Scientist: The target is a helix-turn-helix domain-containing protein from Pedobacter, and the binder is an antibody Fv with a heavy chain (HC) and a light chain (LC).
Target sequence: MGEEMHYQLISERIRLKRIQLEITQEKMAAELKISISTYSKNEKNAKDIPLERFFHIAQLLDFPVEEIISQ
Starting design: VH: QVQLQESGPGLVKPSETLSLTCTVSGGSIDSRYLSWIRQPPGKGLEWIGYILNSTITYYNPSLKSRVTISVDTAKNQFSLNLNSVTAADTAVYYCARGTYKEEKKKGGPKRKRVWGQGTPVTVSS VL: DIVMTQSPLSLPVTPGEPASMSCRSSQSLSESDGIDFLDWYLQKPGQSPQLLIYLGSHRASGVSDRFSGSGSGTNFTLKISRVEAEDVGVYYCMQIMQDPRTFGPGTKVDIK

Predicted complex (target, then binder):
Amino acid sequence: MGEEMHYQLISERIRLKRIQLEITQEKMAAELKISISTYSKNEKNAKDIPLERFFHIAQLLDFPVEEIISQ
Amino acid sequence: QVQLQESGPGLVKPSETLSLTCTVSGGSIDSRYLSWIRQPPGKGLEWIGYILNSTITYYNPSLKSRVTISVDTAKNQFSLNLNSVTAADTAVYYCARGTYKEEKKKGGPKRKRVWGQGTPVTVSS
Amino acid sequence: DIVMTQSPLSLPVTPGEPASMSCRSSQSLSESDGIDFLDWYLQKPGQSPQLLIYLGSHRASGVSDRFSGSGSGTNFTLKISRVEAEDVGVYYCMQIMQDPRTFGPGTKVDIK
């Protein structure tokens, strides 16, 4: 399934960028005003990230959306 | 090559404000992690605070009411203001900039952290 | 705040021999996916700190493979396989798991 593998790539890109910026999941959750559990689930399952939250994550990481979703 | 240099007064009177500037050269100040650290004489390192993405600041709670970190992107500088200083604020002050490197599969991730050389500040009458 | 402790505080070494030092934290520095938010720095005499190891075990750019980091959770170790004179200085661990970021008190490595 190409679509599922693409969402896993998006999840990994978000995770790696966050780690590169030295930001914990707890810090991301605080900035997004969500629980740590919710952020952790979203990071692992990018397909479940609400659209508004996805753009907020991209902004926090300074990671252009087109680079996150590109194949 | 990116370099950081602290500047400001080396001597500050008690109750006044300590103001330091970190000038970045050899690269733009587009890092997402800009921080200040200090080291009192004969003691270890103490993290003061950082600014992330030019808008998100975090300060050590022991200093929170007295400290401000700010960025001037046009001058490629970021600054520290510490109000109402006492002798306990005597230290060497460092600025630092976090930088990530492109991930390489075989070499693993690489990270650089660049610190200034430090500037000694004495709080004394 | 996460309290960091280091042992030993003073580590006399002989050039050519191995050295080892530890860092403990009052809370876990590991996320559930195994990432350790712990860095090691060396401050040589008269210099600013330099990054040696990040995220528990990764060597920073330009750092000799004589240095290695290991551990997880609340207990971390820095090893030098063969000490050289240029390794003299104070070694600090720093946690980046929570704000405020906090340093350990340092391990002073000195030649006997």
């Amino acid at each position: 399934m190409g679509e599922e593998m693409h969402y896993q790539l998006i999840s990994e890109r978000i995770r790696l960028k966050r780690i590169q910026l030295e930001i914990t999941q707890e810090k991301m959750a605080a900035e997004l005003k969500i629980s740590i559990s919710t952020y952790s689930k979203n990071e692992k399952n990018a397909k479940d990230i609400p659209l508004e939250r996805f753009f907020h994550i991209a902004q926090l990481l300074d990671f252009p959306v087109e680079e996150i979703i590109s194949q | 090559q990116v370099q950081l240099q602290e500047s400001g007064p080396g001597l500050v009177k008690p109750s006044e404000t300590l103001s330091l500037t970190c000038t970045v050269s050899g690269g733009s100040i587009d890092s997402r992690y800009l921080s200040w650290i200090r080291q009192p004489p004969g003691k270890g390192l103490e993290w003061i605070g950082y600014i992330l993405n030019s808008t998100i600041t975090y300060y050590n709670p022991s200093l929170k009411s007295r400290v401000t970190i700010s960025v001037d992107t046009a001058k490629n500088q970021f600054s520290l203001n510490l109000n109402s200083v006492t002798a306990a604020d005597t230290a060497v002050y460092y600025c630092a900039r976090g930088t990530y490197k492109e991930e390489k599969k075989k070499g693993g991730p690489k990270r650089k952290r660049v610190w200034g050389q430090g500037t000694p500040v004495t709080v004394s009458s | 705040d996460i309290v960091m402790t280091q042992s030993p505080l003073s580590l006399p070494v002989t050039p050519g021999e191995p050295a080892s030092m530890s860092c403990r934290s009052s809370q876990s520095l590991s996320e559930s996916d195994g990432i350790d938010f712990l860095d090691w720095y060396l401050q040589k005499p008269g210099q600013s700190p330099q990054l040696l190891i990040y995220l528990g075990s990764h060597r920073a750019s330009g750092v000799s493979d004589r240095f290695s980091g290991s551990g997880s959770g609340t207990n971390f170790t820095l090893k030098i396989s063969r000490v050289e004179a240029e390794d003299v200085g104070v070694y600090y661990c720093m946690q980046i798991m929570q704000d405020p970021r906090t340093f350990g008190p340092g391990t002073k490595v000195d030649i006997k």
How does the starting design sit?

Colleague: Over the target's Q20–M28 stretch and its neighbours, counting residues sequentially along each chain. Target E22 is the hub, with salt bridges from HC R111, HC R113 and LC R101. LC E31 and D33 pair with target R18 and R15, and LC D99 with target K27. HC I56 rests on target E31 and L60, and HC L52 on target I23. All of this is modelled: the structures are computed, and the binding effects, however plausible, are predictions and not measurements.

Scientist: The first mutant is HC Y33V + HC I56R. How does it do?

Colleague: Predicted binding is stronger, so it becomes the baseline. Y33 had no steady contact, whereas V33 packs against target L21 and E22. I56 lay on target E31 and L60; R56 instead forms a salt bridge with target E31, a sensible match of opposite charges. The mutations came together, so neither earns the credit alone.

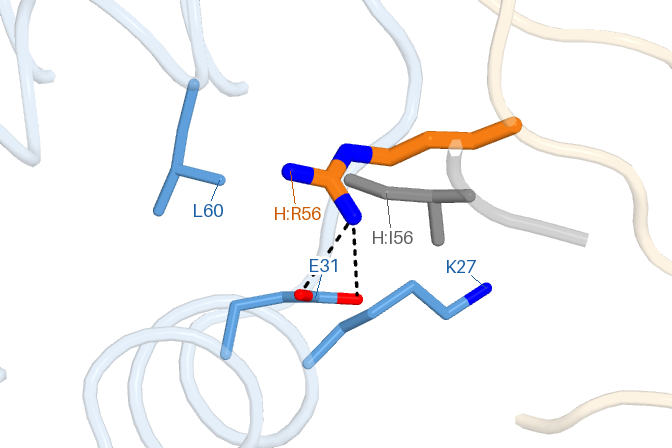
Close-up of HC I56R, with the old side chain in gray, the new one in orange, and target K27, E31 and L60 in blue. Only one of the repeated predictions is pictured each time, with dashes for its possible hydrogen bonds; the text goes by what most predictions agree on, which may be fewer bonds.

Scientist: On that baseline, what about HC Y100Q + LC D33N?

Colleague: It is expected to hurt, and the baseline stays. Y100 packs on target I19 and Q20, while Q100 only grazes Q20. D33 has salt bridges to target R15 and R18; N33 stays nearby without a firm contact. Asparagine has no charge to offer those arginines, which may be part of the loss.

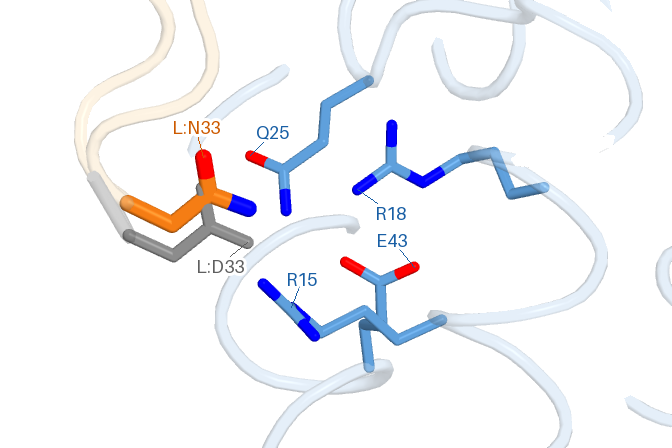
Close-up of LC D33N with target R15, R18, Q25 and E43.

Scientist: And HC Y50W + HC R111L?

Colleague: The modelled interaction gets weaker, so this one is dropped. Y50 gives up its H-bond to target K27, and W50 packs on target I23 instead. R111 had both packing and a salt bridge at target E22; L111 hardly meets it. Leucine cannot answer an acidic residue with charge, a likely contributor, though the tryptophan may share the blame.

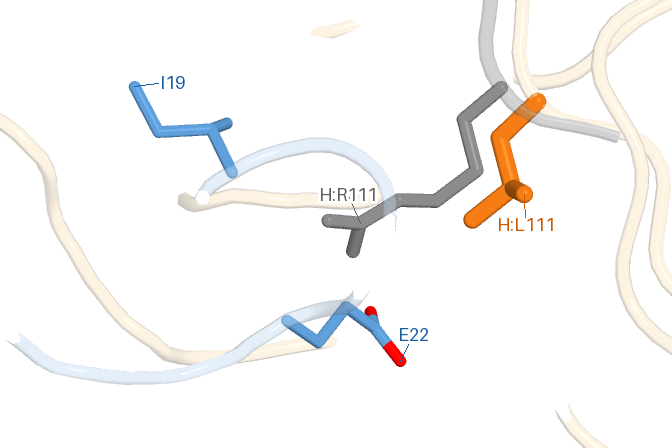
Close-up of HC R111L with target I19 and E22.

Scientist: Next is a triple mutant, HC S31Y + HC N53H + LC I35E.

Colleague: Predicted binding is weaker, and the baseline holds. The contacts don't explain it well. S31 trades an H-bond to target D62 for Y31 packing on it. H53 keeps N53's packing on D62, adds target L21, and H-bonds to the backbone of target L61. E35 gains a salt bridge with target R15 but gives up I35's packing on target I19. That lost greasy contact may matter, but it is only one change among several.

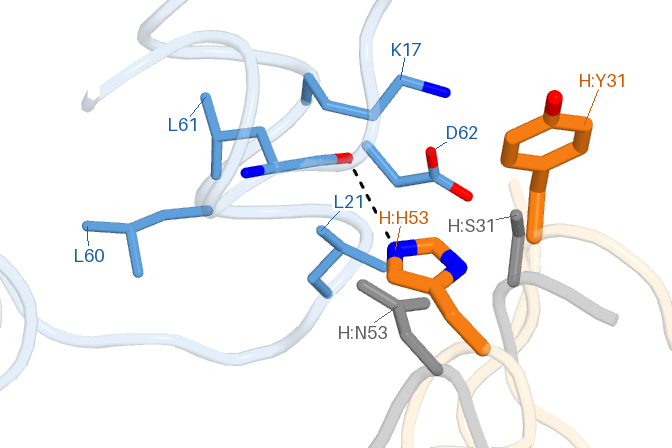
Close-up of HC N53H and HC S31Y with target K17, L21, L60, L61 and D62.

Scientist: What happens with HC Y58R + LC E31D + LC D33K?

Colleague: It is expected to hurt badly, and the model no longer places the binder dependably. In the baseline, Y58 packs on target K27, E31 has a salt bridge with target R18 and an H-bond to the backbone of target Q25, and D33 pairs with target R15 and R18. K33 would put a positive charge where two arginines sit, so repulsion is a reasonable suspect. The baseline is unchanged.

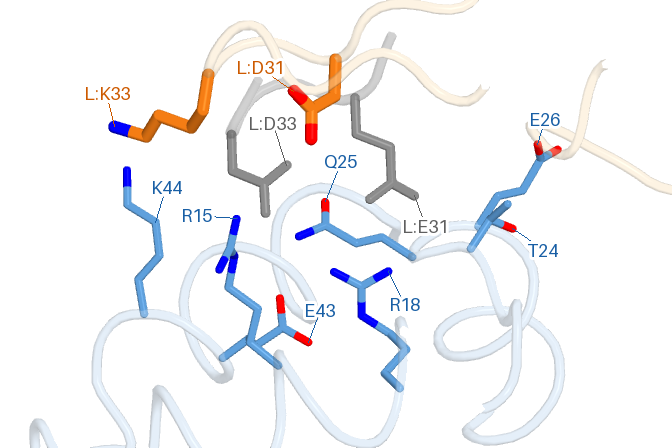
Close-up of LC E31D and LC D33K, laid onto the earlier design's pose, with target R15, R18, T24, Q25, E26, E43 and K44.

Scientist: Then HC D30R + LC D36Q + LC F37R?

Colleague: Predicted binding is stronger, and this mutant is the new baseline. The contacts don't say why. Positions 30 and 36 touch nothing steadily before or after. R37 still packs on target T24, as F37 did, but now lies near the like charge of target R18. LC E31 loses its salt bridge with R18 and gains an H-bond to the backbone of target E26, while LC D33 lets go of target R15. The gain belongs to the trio.

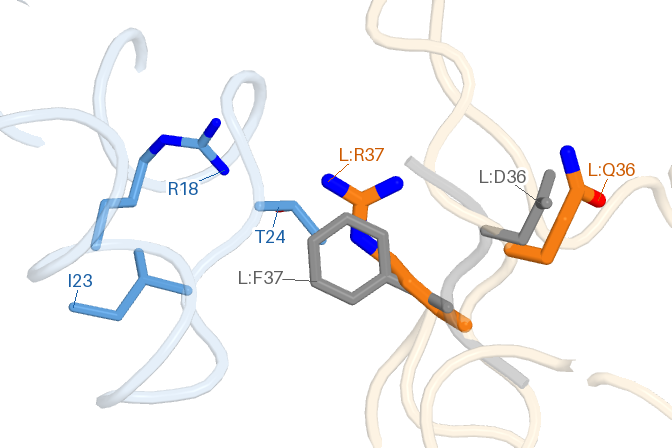
Close-up of LC F37R and LC D36Q with target R18, I23 and T24.

Scientist: From the new baseline, how does HC V33L + HC R56N + LC M97Q fare?

Colleague: Much weaker predicted binding, so it goes no further. V33 packs on target L21 and E22, but L33 keeps only E22. R56 has its salt bridge with target E31; N56 merely brushes target L60. Position 97 grazes target T24 either way. Losing the charge pair at 56 is a plausible factor, but not an isolated one.

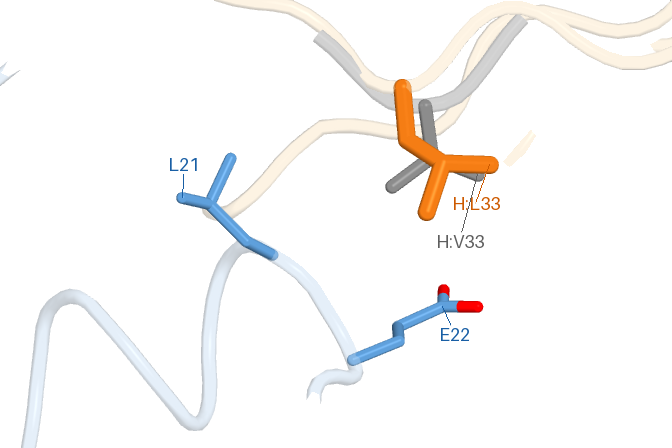
Close-up of HC V33L with target L21 and E22.

Scientist: And HC R56K + LC D99K?

Colleague: The modelled interaction gets far weaker, with no trustworthy placement left, so the baseline remains. R56 was paired with target E31 and D99 with target K27. Lysine at 56 keeps the positive charge, whereas lysine at 99 reverses it and would face another lysine. That makes D99K the likelier culprit, though this mutant can't prove it.

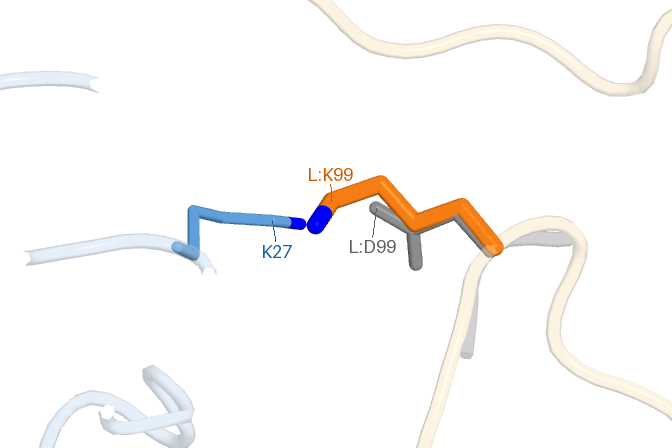
Close-up of LC D99K, laid onto the earlier design's pose, with target K27.

Scientist: Now a single mutation, HC Y100F.

Colleague: Predicted binding is essentially unchanged, so the baseline keeps Y100. The tyrosine packs on target Q20; F100 does the same and also reaches target I19. The aromatic ring probably matters more here than the hydroxyl.

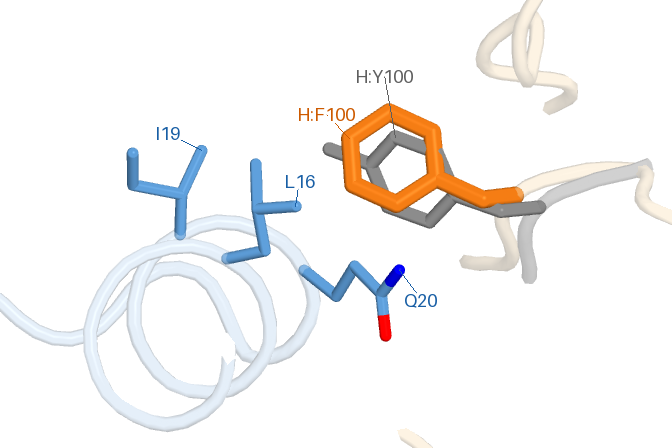
Close-up of HC Y100F with target L16, I19 and Q20.

Scientist: What about HC V33N + HC P109L?

Colleague: It is expected to hurt a great deal, and it is set aside. N33 swaps V33's packing on target L21 and E22 for an H-bond to the backbone of L21. L109 packs on target L16, which P109 only skims. HC N53 also loses its contact with L21. Putting a polar side chain beside a leucine may be costly, but the pair can't be untangled.

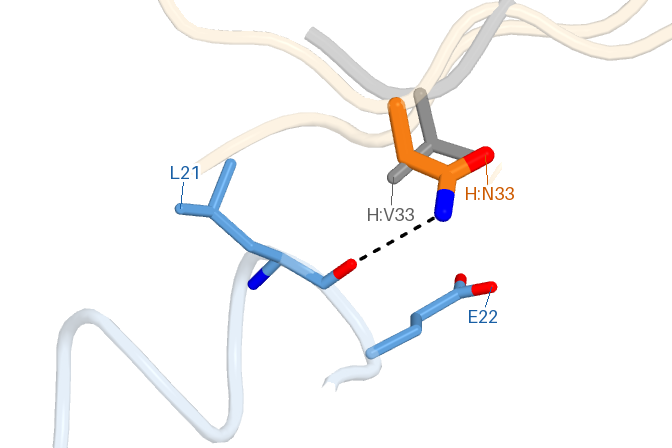
Close-up of HC V33N with target L21 and E22.

Scientist: And HC Y50D by itself?

Colleague: Predicted binding is much weaker, and here the blame is clear because nothing else changed. Y50 H-bonds to target K27, but D50 makes no steady contact. Aspartate has the right charge for a lysine, yet it is shorter than tyrosine and perhaps doesn't reach. LC R101 also ends up near K27, like charge to like. The baseline stands.

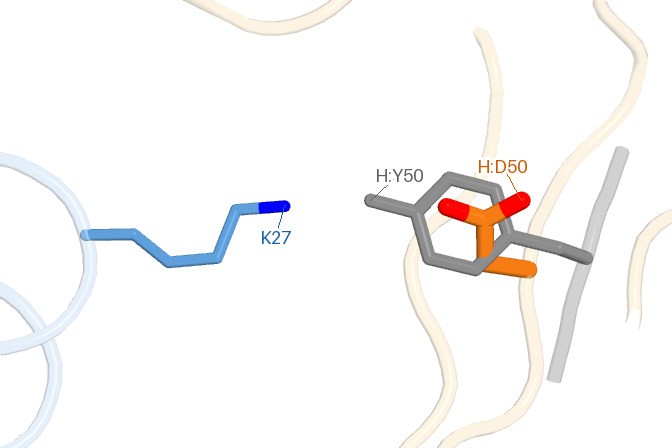
Close-up of HC Y50D with target K27.

Scientist: Next, HC R111H + LC D33Q + LC R101S.

Colleague: This hurts severely in the predictions, and the pose becomes unreliable. In the baseline, R111 and R101 both hold target E22 by salt bridges, and D33 holds target R18. The mutant strips charge from D33 and R101 and, at best, weakens it at 111, so lost charge pairing is the natural suspicion. The baseline is kept.

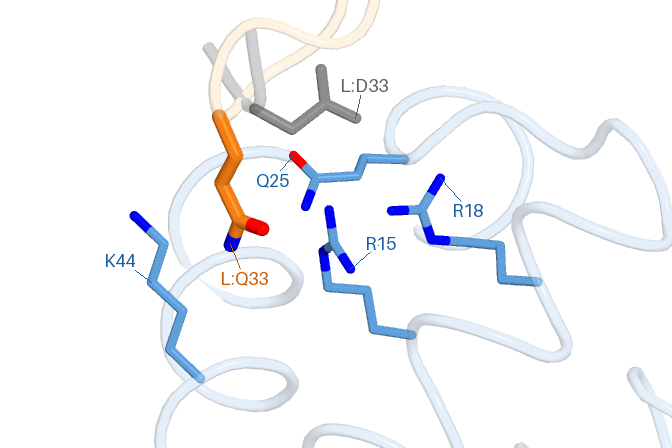
Close-up of LC D33Q, laid onto the earlier design's pose, with target R15, R18, Q25 and K44.

Scientist: How about HC N53H + HC Y100Q?

Colleague: The modelled interaction gets weaker, and the baseline stays put. Yet the contacts look healthy: H53 packs on target L21, L61 and D62 and H-bonds to the backbone of target L60, while Q100 still packs on target Q20. They leave the drop unexplained.

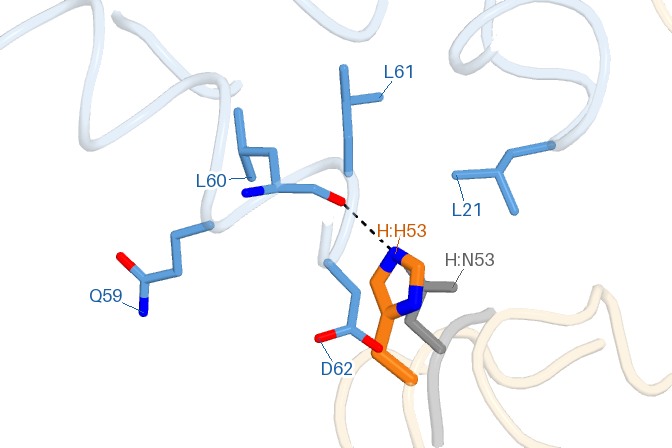
Close-up of HC N53H with target L21, Q59, L60, L61 and D62.

Scientist: And HC S31F + HC R111Y + LC D33E?

Colleague: Far weaker predicted binding, again without a dependable pose, so no change to the baseline. S31 H-bonds to target D62, which a phenylalanine side chain cannot do. Y111 lacks the charge that R111 gives target E22. E33 keeps D33's charge on a longer side chain. Any of the three could be at fault.

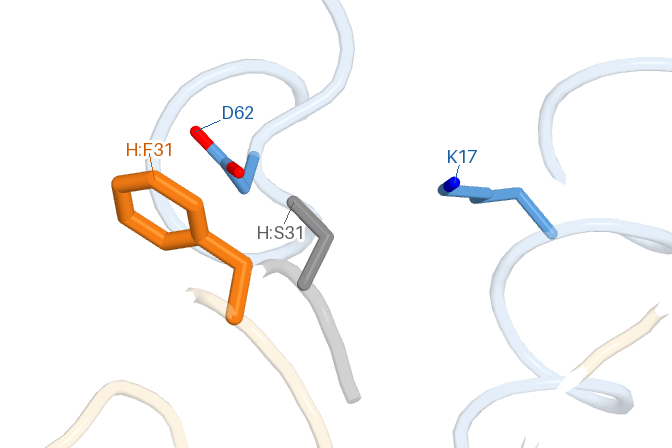
Close-up of HC S31F with target K17 and D62.

Scientist: Then HC Y50W + LC D33Q + LC D99A?

Colleague: It is expected to hurt strongly, and the model can't settle the complex. Y50's H-bond to target K27, D99's salt bridge with the same lysine and D33's with target R18 are all put at risk. Two acids facing basic residues become neutral, a probable part of the damage. The baseline carries on.

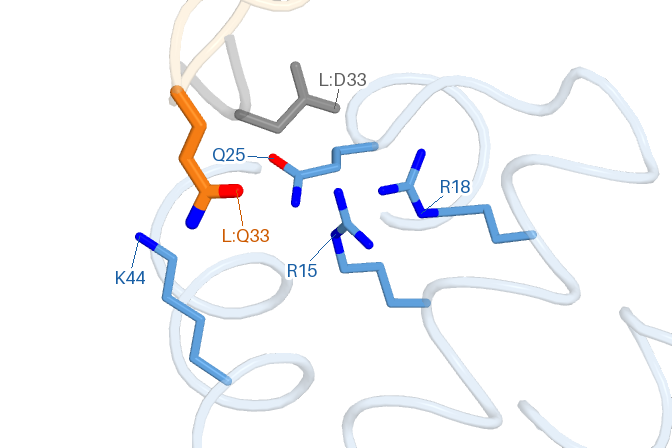
Close-up of LC D33Q, laid onto the earlier design's pose, with target R15, R18, Q25 and K44.

Scientist: And HC R56F alone?

Colleague: Predicted binding is stronger, so it replaces the baseline. R56 had the salt bridge with target E31. F56 gives that up to pack on target I23, E31 and L60, and neighbouring HC T55 now packs on E31 and L60 as well. A large aromatic ring probably suits the greasy I23 and L60 better than a charged chain does. As a lone mutation, it earns the credit.

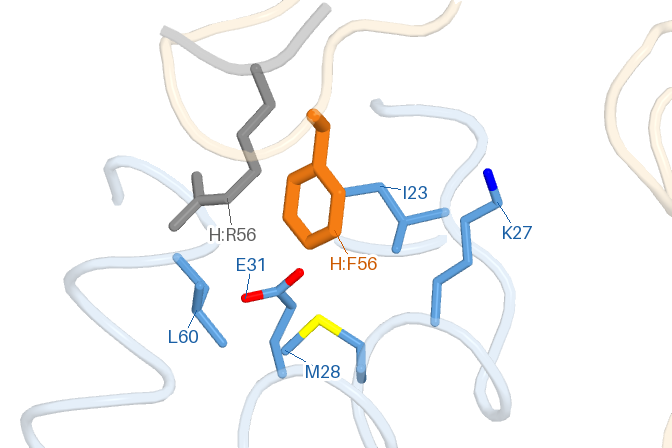
Close-up of HC R56F with target I23, K27, M28, E31 and L60.

Scientist: So which design is the best overall?

Colleague: That one, with HC D30R, Y33V and I56F and LC D36Q and F37R relative to the start. Its predicted binding is far stronger than the starting design's.
Final design: VH: QVQLQESGPGLVKPSETLSLTCTVSGGSIRSRVLSWIRQPPGKGLEWIGYILNSTFTYYNPSLKSRVTISVDTAKNQFSLNLNSVTAADTAVYYCARGTYKEEKKKGGPKRKRVWGQGTPVTVSS VL: DIVMTQSPLSLPVTPGEPASMSCRSSQSLSESDGIQRLDWYLQKPGQSPQLLIYLGSHRASGVSDRFSGSGSGTNFTLKISRVEAEDVGVYYCMQIMQDPRTFGPGTKVDIK

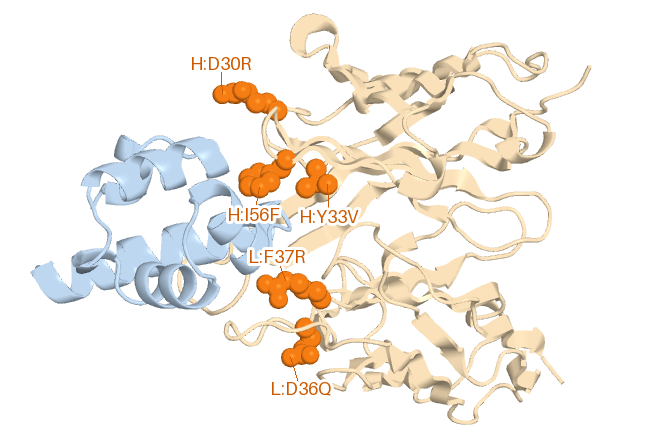
The whole final complex, target in pale blue and binder in pale orange, with the side chains that differ from the start as orange spheres.

Scientist: What does this target want from a binder?

Colleague: The predictions favor arginines around target E22, at HC 111, HC 113 and LC 101. Every replacement tried at 111 or LC 101 sits in a losing mutant, though never alone, and 113 was never varied. They also favor acids facing the basic residues: LC D33 toward target R18 and LC D99 toward target K27. Swaps there always lose too, but always in company.

The clearest lessons come from single mutations. HC 56 favors a large aromatic over arginine, against target I23 and L60. HC 50 favors tyrosine over aspartate beside target K27. HC 100 accepts tyrosine or phenylalanine alike, and glutamine appears only in weaker mutants.

More tentatively, keep a small greasy valine at HC 33, serine at HC 31 near target D62, and asparagine at HC 53. Avoid stripping or reversing the charges that pair with the target, and don't assume an extra contact means stronger predicted binding: several weaker mutants gained some.